# A nanobody on a bacterial phosphoribosyltransferase, trial by trial

Q: What is the target, and what is the binder?

A: The target is a bacterial hypoxanthine phosphoribosyltransferase, an enzyme that recycles purine bases. The binder is a nanobody, a single antibody domain of 114 residues. Both are numbered sequentially along the chains shown here, not by an antibody scheme.

Target sequence: MEILFTQEAIQARVAELGREINQAYRSQDLTVVGILNGCFMFMGDLCKQFDASIQVDFARLSSYGNSDCPDEVKLLNDLRLDIRDRHVLIVDDILDTGQSLSKYREHLLTMGPRSVKLCTMIDKTARRQSAIEPDFYGFRIDDGFIVGYGLDFAERYRTLPAIYVLDPSETRAA

Starting nanobody: QVQLQESGGGLVQAGGSLRLSCAASGSVSSINQMGWYRQAPGKQREFVAISFDEIQVYAGSVKGRFTISRDNAKNTVYLQMNSLEPEDTAVYYCNVGIRGRLYWGQGTQVTVSA

A model of the two together, with the target as the first chain:
């Protein structure tokens, strides 16, 4: 696998991005909702830049909606915190097709928040199937099979501190 | 095929300036990022700067002293290096990202004397 973004590049960008987000929500009630498991490294580093008064919650979304119940995003857990009249920032590792995150954003909007915006570490544009765009993004790439910093392949590579381009042949026996 | 040609390296005294450039040629449609990395003797290659979209990101050690810029018409990336320090001594490599793959230059030596 070939390195795409080093740990230092990631940390420099996350610090800048966190300051941008903090400035955008200055003096406002913000709840950050991380999409597990992929968000965990990015969300942790990003939130260090925020005001100590922010609230943090998490969501898990089911991928099984594609096979058993088309066009449905299944929530594996409810939010624990009330988001009524709060600004909400969804944080995920990547925006790829945009299908699940677009539906999840629509779901959150039914719960009475003041706003819902999206932040992803990676904005990968080649396979976008929705009009959704991230309101904030770490890096933007066209395409690529990427792993690390929360991004996995078959639950592997998720904990690598850098982001790599993975050749699919490298994950198979020769 | 993608070819990268770096230039502008050399010897400079501390406090001085250099401008590196790197031109990409060949199959270079859809460049989505261009950047600079450096490697000092006996150390791992480290991030210096990256440009993608309208965004520039810098390593903390060079922020405020170095400026990355692009000429998209020429598929060329530049690194303006000001207030150089001996710790900036390294081989500087450019890279470009095309369709999920990174291409690297051969490197140009920058040496900063005290």
């Amino acid at each position: 696998m070939e390195i795409l973004f080093t740990q230092e590049a990631i940390q420099a960008r996350v610090a800048e991005l966190g300051r941008e987000i903090n400035q955008a929500y200055r003096s406002q009630d913000l709840t950050v909702v991380g999409i597990l498991n992929g968000c965990f490294m990015f969300m942790g580093d990003l939130c260090k830049q925020f005001d100590a008064s922010i609230q943090v919650d998490f969501a898990r979304l089911s991928s099984y909606g594609n096979s058993d119940c088309p066009d449905e995003v299944k929530l594996l857990n409810d939010l624990r915190l009330d988001i009524r009249d709060r600004h909400v920032l969804i944080v995920d590792d990547i925006l790829d097709t945009g299908q699940s995150l677009s539906k999840y954003r629509e779901h959150l909007l039914t719960m009475g928040p003041r706003s819902v915006k999206l932040c992803t570490m990676i904005d990968k544009t080649a396979r976008r199937q929705s009009a959704i765009e991230p309101d904030f993004y770490g890096f933007r790439i066209d395409d690529g099979f990427i792993v690390g910093y929360g991004l996995d392949f078959a639950e592997r590579y998720r904990t690598l501190p850098a982001i790599y381009v993975l050749d699919p042949s490298e994950t198979r026996a020769a | 095929q993608v070819q990268l040609q770096e230039s502008g390296g050399g010897l400079v005294q501390a406090g001085g300036s250099l401008r590196l450039s790197c031109a990409a040629s060949g199959s270079v449609s859809s460049i989505n990022q261009m950047g600079w990395y450096r490697q000092a003797p006996g150390k791992q290659r480290e991030f210096v700067a990256i440009s993608f979209d309208e965004i520039q990101v810098y390593a903390g050690s060079v922020k405020g002293r170095f400026t990355i810029s692009r000429d998209n018409a020429k598929n060329t990336v530049y690194l303006q290096m000001n207030s150089l320090e001996p710790e900036d001594t390294a081989v500087y490599y450019c890279n470009v990202g095309i369709r999920g793959r990174l291409y690297w230059g051969q490197g140009t030596q920058v040496t900063v004397s005290a």

Q: How does the starting design sit?

A: It covers the target's first strand (E2 to F5), the helix after it (E8 to E20) and a stretch from Y137 to G144. From CDR2, the binder's F52 lies against the target's G138 and F139, D53 makes a hydrogen bond to Y137 and a salt bridge with R140, I55 rests on R13 and Y137, and V57 on A12 and R13. I50 and, from CDR1, Q33 both meet F5. From CDR3, L102 covers L4, and G100 pairs backbone to backbone with D143. The framework adds F47 against E8 and A9, while the binder's E46 sits near E8, a like charge.

Q: How are the effects judged?

A: Nothing here was measured in a laboratory: the structures are modelled, and each effect is called from a structure prediction model's score for the interface. Each trial is compared with the incumbent, the best design so far, and replaces it only if it is predicted to be better.

## 1. N32→D + G100→R

Q: The binder's N32, in CDR1, only grazes the target's I141 and D142. G100, in CDR3, shares a backbone-to-backbone hydrogen bond with D143. I'd welcome your opinion on whether N32→D + G100→R pushes the predicted affinity of the binder up or down.

A: Down, and by a large margin, in the prediction. The incumbent stays. The model gives no trustworthy placement for either new side chain. One plausible reason is size: arginine puts a long side chain where glycine had none. The two substitutions came together, so the blame can't be divided here.

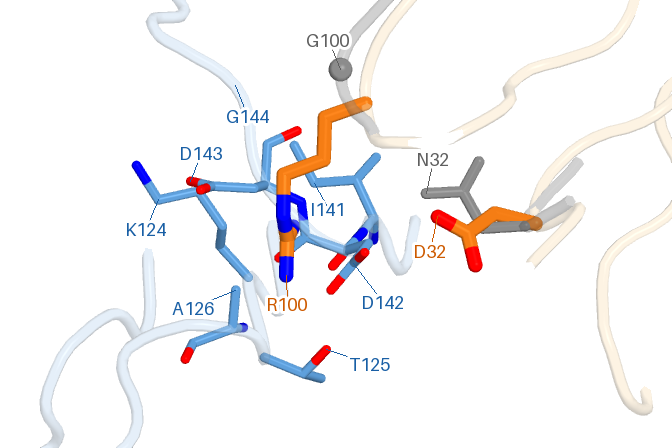
N32→D and G100→R on the binder, laid onto the earlier design's pose, with old side chains gray, new ones orange and target residues, including I141, D142 and D143, blue. The close-ups each come from a single predicted structure, whose polar contacts are dashed; the text counts only contacts that most of the models share.

## 2. N32→H

Q: The same asparagine, N32, lightly touching the target's I141 and D142, now becomes histidine on its own. What does N32→H do to the predicted strength of the complex?

A: It weakens it, by the model's estimate, and the incumbent stays. No reliable contacts can be read for H32. Histidine's ring is bulkier than asparagine's side chain, which may be hard to fit here.

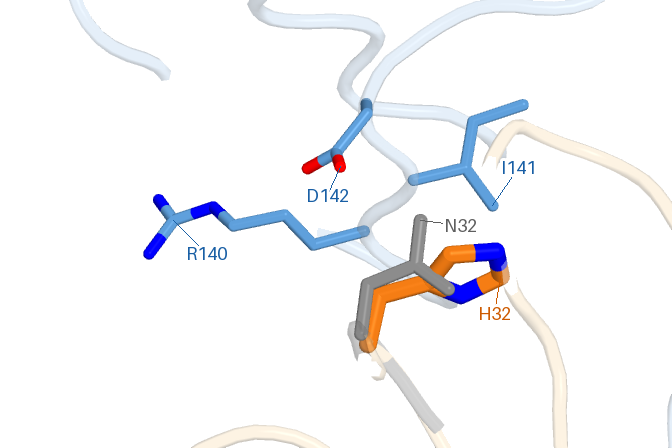
N32→H on the binder, with the target's R140, I141 and D142.

## 3. D53→S

Q: The binder's D53, in CDR2, makes a hydrogen bond to the target's Y137 and a salt bridge with R140. Evaluate how D53→S affects this binder compared with the incumbent.

A: It probably underperforms the incumbent, and the predicted drop is large. The incumbent stays. The model does not settle on a position for S53. Serine is polar but uncharged, so it can't form the salt bridge with R140, and that is the likely cost.

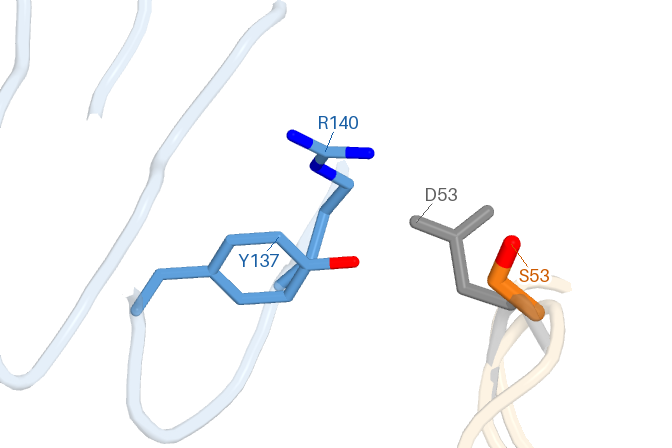
D53→S on the binder, laid onto the earlier design's pose, with the target's Y137 and R140.

## 4. I50→F + F52→V

Q: Both positions are in CDR2. I50 packs against the target's F5, and F52 against G138 and F139. Would I50→F + F52→V push the predicted affinity up or down?

A: Down, a long way, according to the model, so the incumbent is kept. Neither new residue has a dependable pose. Valine is smaller than phenylalanine and has no ring, so it probably covers G138 and F139 less well, though F50 may share the blame.

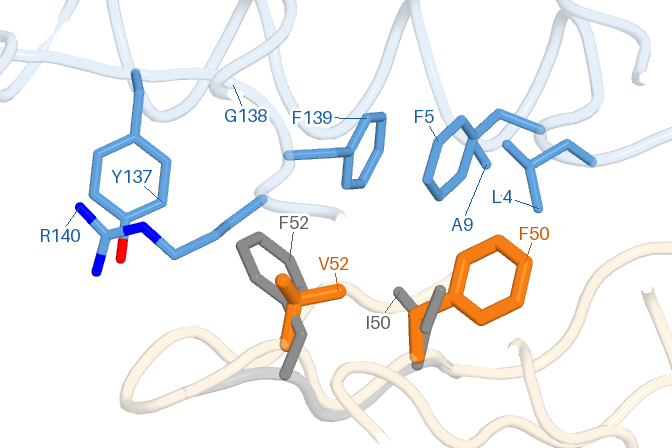
I50→F and F52→V on the binder, with target residues including F5, G138 and F139.

## 5. F52→L + L102→W

Q: F52 again covers the target's G138 and F139, while L102, in CDR3, rests on L4. What does F52→L + L102→W do to the predicted strength of the complex?

A: It is expected to weaken it, and the incumbent stays. The contacts of L52 and W102 can't be read with confidence. Leucine is greasy but not aromatic, so a lost ring at 52 may matter. The much larger tryptophan at 102 is an equally open suspect.

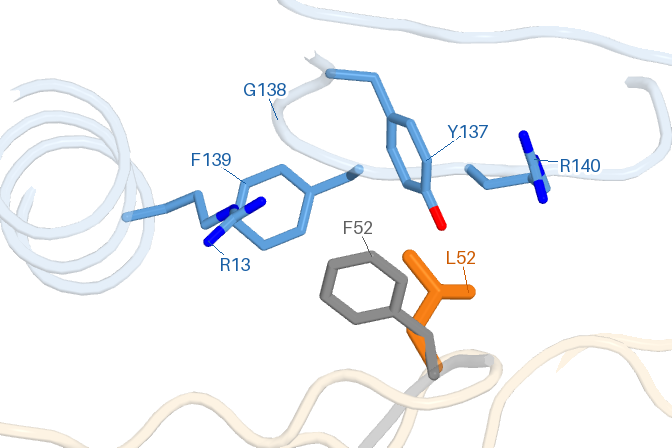
F52→L on the binder, with target residues including Y137, G138 and F139.

## 6. F52→T + V57→Y

Q: F52 keeps its place on the target's G138 and F139, and V57, also in CDR2, packs on A12 and R13. How does F52→T + V57→Y compare with the incumbent?

A: It probably falls well short of it, on the model's reckoning, and the incumbent is unchanged. Neither side chain is placed with any certainty. Threonine is small and partly polar, a poor stand-in for an aromatic ring against F139, but the pair leaves Y57's share unknown.

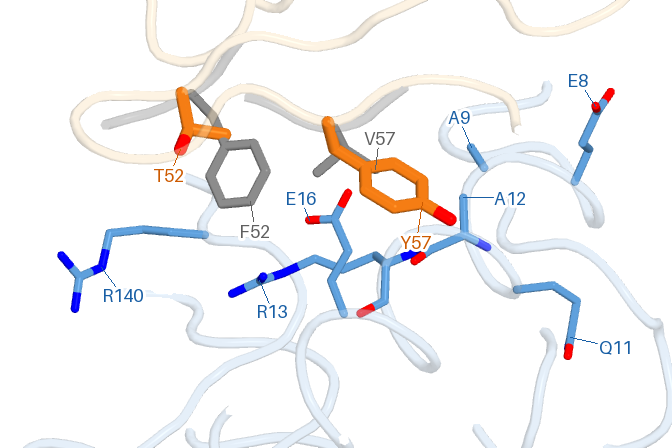
F52→T and V57→Y on the binder, laid onto the earlier design's pose, with target residues including A12, R13 and R140.

## 7. F52→W + R99→N

Q: This time F52, on the target's G138 and F139, becomes a larger aromatic. R99, in CDR3, brushes D142 and D143. Your opinion, please: does F52→W + R99→N raise or lower the predicted affinity?

A: Lower it, and steeply, as modelled. The incumbent stays. There is no firm pose to inspect. Asparagine lacks arginine's positive charge, which suits the acidic D142 and D143, so that loss may contribute. Whether W52 is also too big can't be told from this pair.

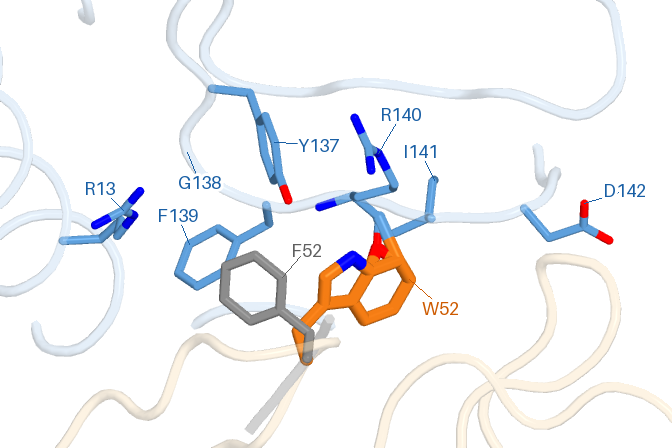
F52→W on the binder, with target residues including G138, F139 and D142.

## 8. Y58→D + L102→G

Q: Y58, at the end of CDR2, makes slight contact with the target's A12 and E16, and L102 covers L4. What becomes of the predicted strength with Y58→D + L102→G?

A: It declines, the model suggests, and the incumbent holds. The new contacts are unresolved. Glycine has no side chain with which to cover L4, which is a likely loss, but D58 changed at the same time.

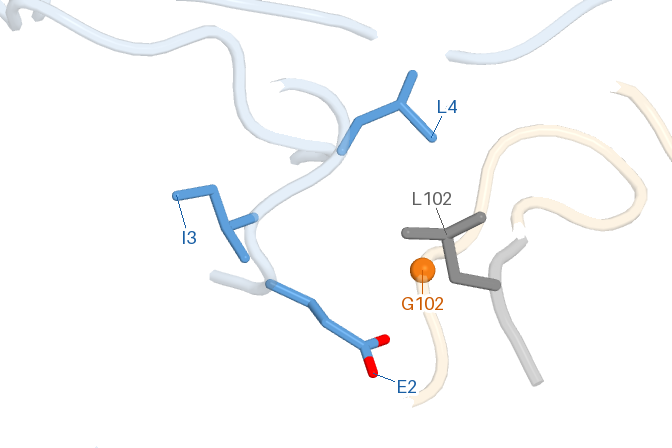
L102→G on the binder, with the target's E2, I3 and L4.

## 9. F52→L + L102→I

Q: F52 and L102 change together once more, from their places on the target's G138 and F139 and on L4. Evaluate F52→L + L102→I against the incumbent.

A: It probably does worse than the incumbent, which therefore stays. Neither residue gets a clear pose. Isoleucine resembles leucine in size and greasiness, so the missing ring at 52 is the more natural suspect, though the pair can't prove it.

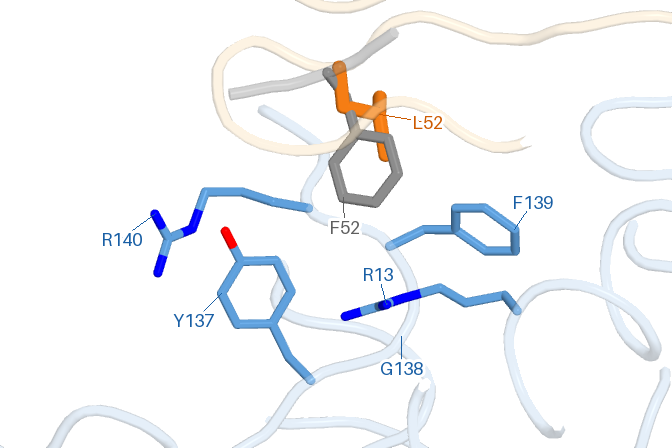
F52→L on the binder, with target residues including G138 and F139.

## 10. D53→H + Y58→F

Q: D53 holds the target's Y137 by a hydrogen bond and R140 by a salt bridge, while Y58 only skims A12 and E16. Does D53→H + Y58→F move the predicted affinity up or down?

A: Down, with a large predicted loss, and the incumbent remains. The model can't place either residue securely. Histidine has no negative charge to offer R140, which probably matters more than the lightly used Y58, though the two weren't separated.

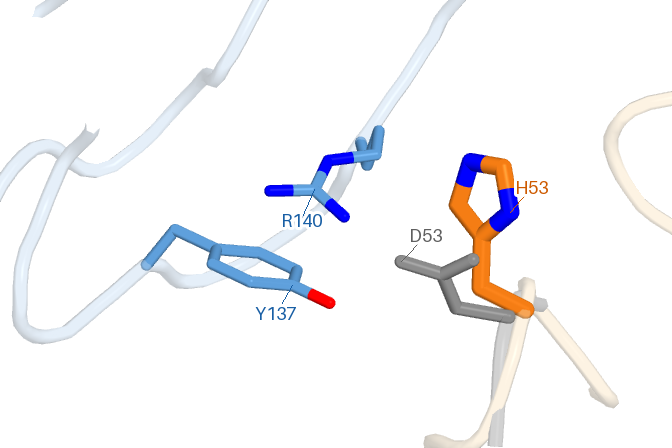
D53→H on the binder, laid onto the earlier design's pose, with the target's Y137 and R140.

## 11. G100→F

Q: G100, whose backbone bonds with the backbone of the target's D143, changes alone. What does G100→F do to the predicted strength of the complex?

A: It weakens it greatly, in the model's view. The incumbent stays. F100 has no settled position. With no partner to share the blame, the inference is simpler: a large ring probably doesn't fit where glycine lay close to the target.

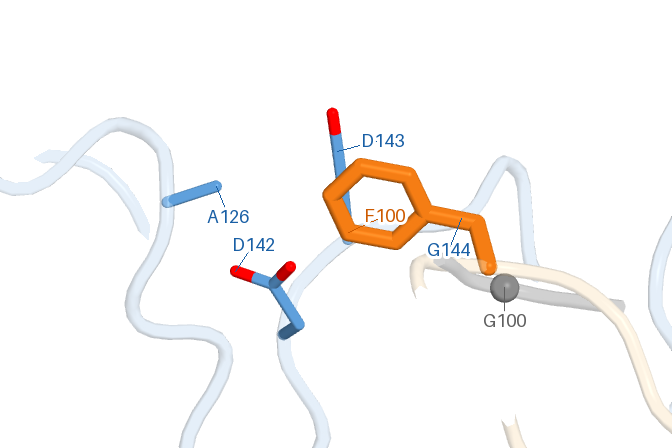
G100→F on the binder, laid onto the earlier design's pose, with target residues including D142, D143 and G144.

## 12. I55→Y + G100→A

Q: I55, in CDR2, packs on the target's R13 and Y137, and G100 still has its backbone bond with D143. How does I55→Y + G100→A compare with the incumbent?

A: It probably outperforms it, so both substitutions are carried forward. Y55 lies on the same R13 and Y137. A100 loses the backbone bond but lightly touches several residues, among them L4, I141 and V165, and the binder's unchanged I50 now also reaches F139. Tyrosine's larger aromatic surface may help, but these contacts don't fully explain the gain or show which substitution earned it.

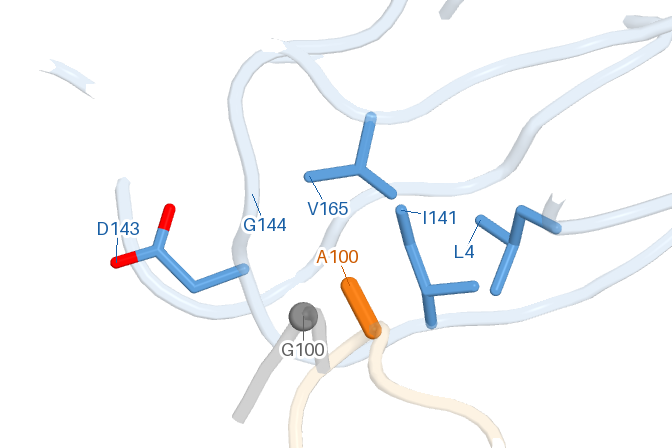
G100→A on the binder, with target residues including L4, I141, D143 and V165.

## 13. F52→L

Q: In the new incumbent, F52 touches the target's R13, Y137, G138 and F139. Now it changes alone. Is the predicted affinity pushed up or down by F52→L?

A: Down, and far down, by prediction. The incumbent is retained. L52's contacts are too uncertain to describe. Because nothing else changed, the loss belongs to this substitution, and the missing aromatic ring is the likeliest cause.

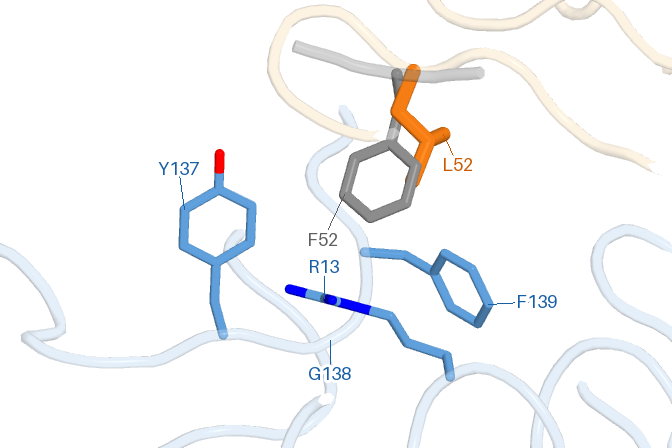
F52→L on the binder, with the target's R13, Y137, G138 and F139.

## 14. Y55→L + R99→L

Q: Y55 packs on the target's R13 and Y137, and R99 now forms a salt bridge with D142. What does Y55→L + R99→L do to the predicted strength?

A: It cuts it sharply, the model indicates, and the incumbent stays. Neither leucine is confidently placed. An uncharged leucine can't keep the salt bridge with D142, a probable part of the loss, but the change at 55 may count too.

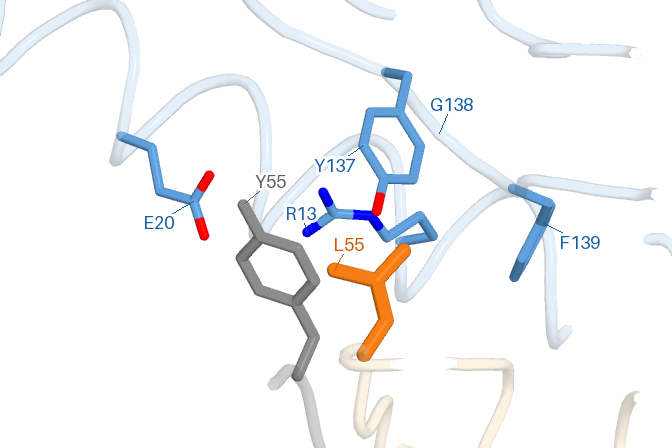
Y55→L on the binder, with target residues including R13, Y137 and F139.

## 15. N32→D

Q: N32 lightly touches the target's R140 and I141 in this incumbent. Evaluate how N32→D, now without a partner, affects the binder compared with the incumbent.

A: It probably outperforms the incumbent, and D32 is carried forward. D32 packs on I141, and its side chain hydrogen-bonds to the backbone of D142. Elsewhere, A100 regains the backbone-to-backbone bond with D143, while I50 loses F139. The added hydrogen bonds probably outweigh that loss. Aspartate is also about asparagine's size, so it asks for no extra room.

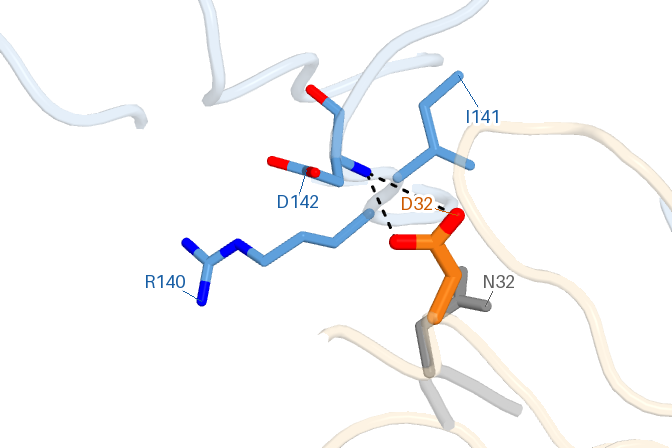
N32→D on the binder, with the target's R140, I141 and D142.

## 16. G97→Q + L102→N

Q: Both positions are in CDR3. G97 has no steady contact with the target, and L102 packs on L4. In your opinion, does G97→Q + L102→N push the predicted affinity up or down?

A: Up, by a large predicted margin, and both substitutions join the incumbent. Q97 packs on L4, and its side chain bonds to that residue's backbone. N102 packs on E2, hydrogen-bonds to it, and reaches the backbone of I3 with its side chain. The binder's Q33 also gains a side-chain bond to the backbone of R140, and A100 packs on V165. Polar side chains able to bond with the strand's backbone are the likely advantage, but the credit is shared.

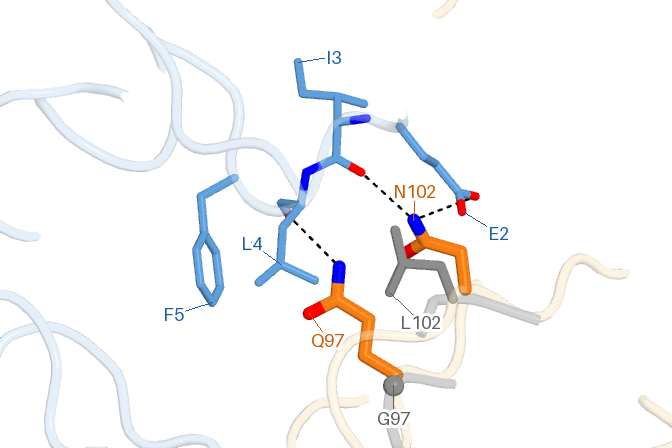
G97→Q and L102→N on the binder, with the target's E2, I3, L4 and F5.

## 17. I50→Y + Q97→L

Q: I50 now just grazes the target's A9, while Q97 packs on L4 and bonds to its backbone. What does I50→Y + Q97→L do to the predicted strength of the complex?

A: It lowers it severely, as computed, and the incumbent stands. No secure pose emerges for either residue. Leucine's side chain can't hydrogen-bond to L4's backbone, a likely cost, though the bulkier Y50 may add to it.

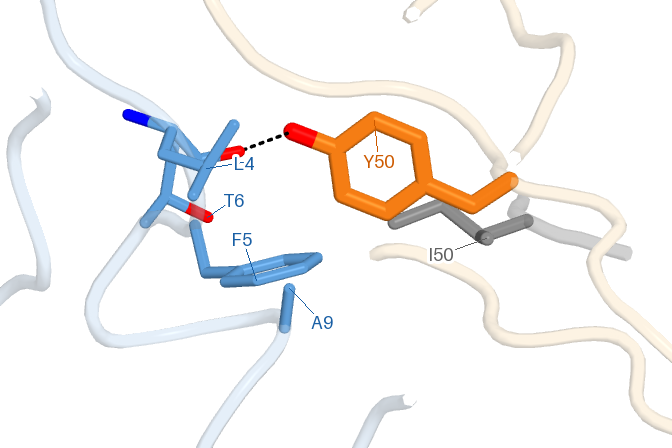
I50→Y on the binder, with the target's L4, F5, T6 and A9.

## The best design

Q: Which design finishes as the overall best?

A: The one from trial 16, predicted to be far better than the start. It carries N32→D, I55→Y, G97→Q, G100→A and L102→N.

Final nanobody: QVQLQESGGGLVQAGGSLRLSCAASGSVSSIDQMGWYRQAPGKQREFVAISFDEYQVYAGSVKGRFTISRDNAKNTVYLQMNSLEPEDTAVYYCNVQIRARNYWGQGTQVTVSA

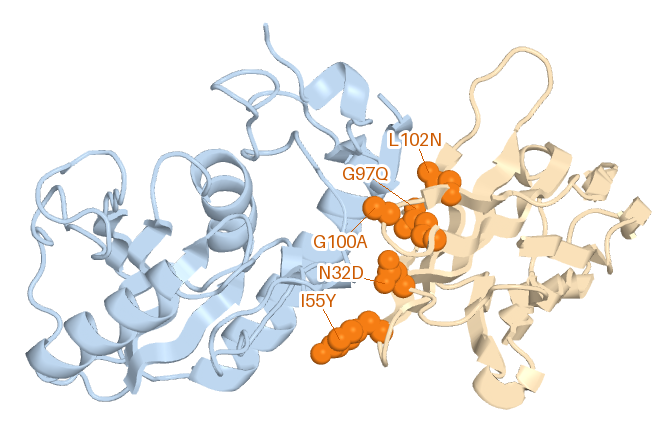
The whole final complex, with the target pale blue, the binder pale orange and the side chains that differ from the start shown as orange spheres.

## What this target wants from a binder

Q: What should CDR2 bring?

A: The predictions favor phenylalanine at 52, against the target's R13, Y137, G138 and F139. Leucine alone loses heavily there, and valine, threonine and tryptophan all appear in losing pairs. At 53 they favor a negative charge facing R140: serine alone fails badly, and histidine fails in a pair. Tyrosine at 55 suits R13 and Y137, though its gain came alongside A100. Aromatics at 50 appear only in losing pairs, so they are a doubtful choice.

Q: What should CDR1 and CDR3 bring?

A: At 32, a compact aspartate that can reach the backbone of D142 is favored, while histidine loses. At 100, the residue should stay small: phenylalanine alone fails badly and arginine fails in a pair, whereas alanine is part of a winning one. Arginine at 99 suits the acidic D142, and both of its replacements sit in losing pairs. At 97 and 102, glutamine and asparagine together are favored for bonding along E2, I3 and L4, though their separate shares are unknown.

Q: What should be avoided?

A: On these predictions, avoid bulk at 100, loss of the ring at 52 and loss of the negative charge at 53. The binder's E46, near the target's E8, is a like-charge contact that no trial tested, so it remains an open question.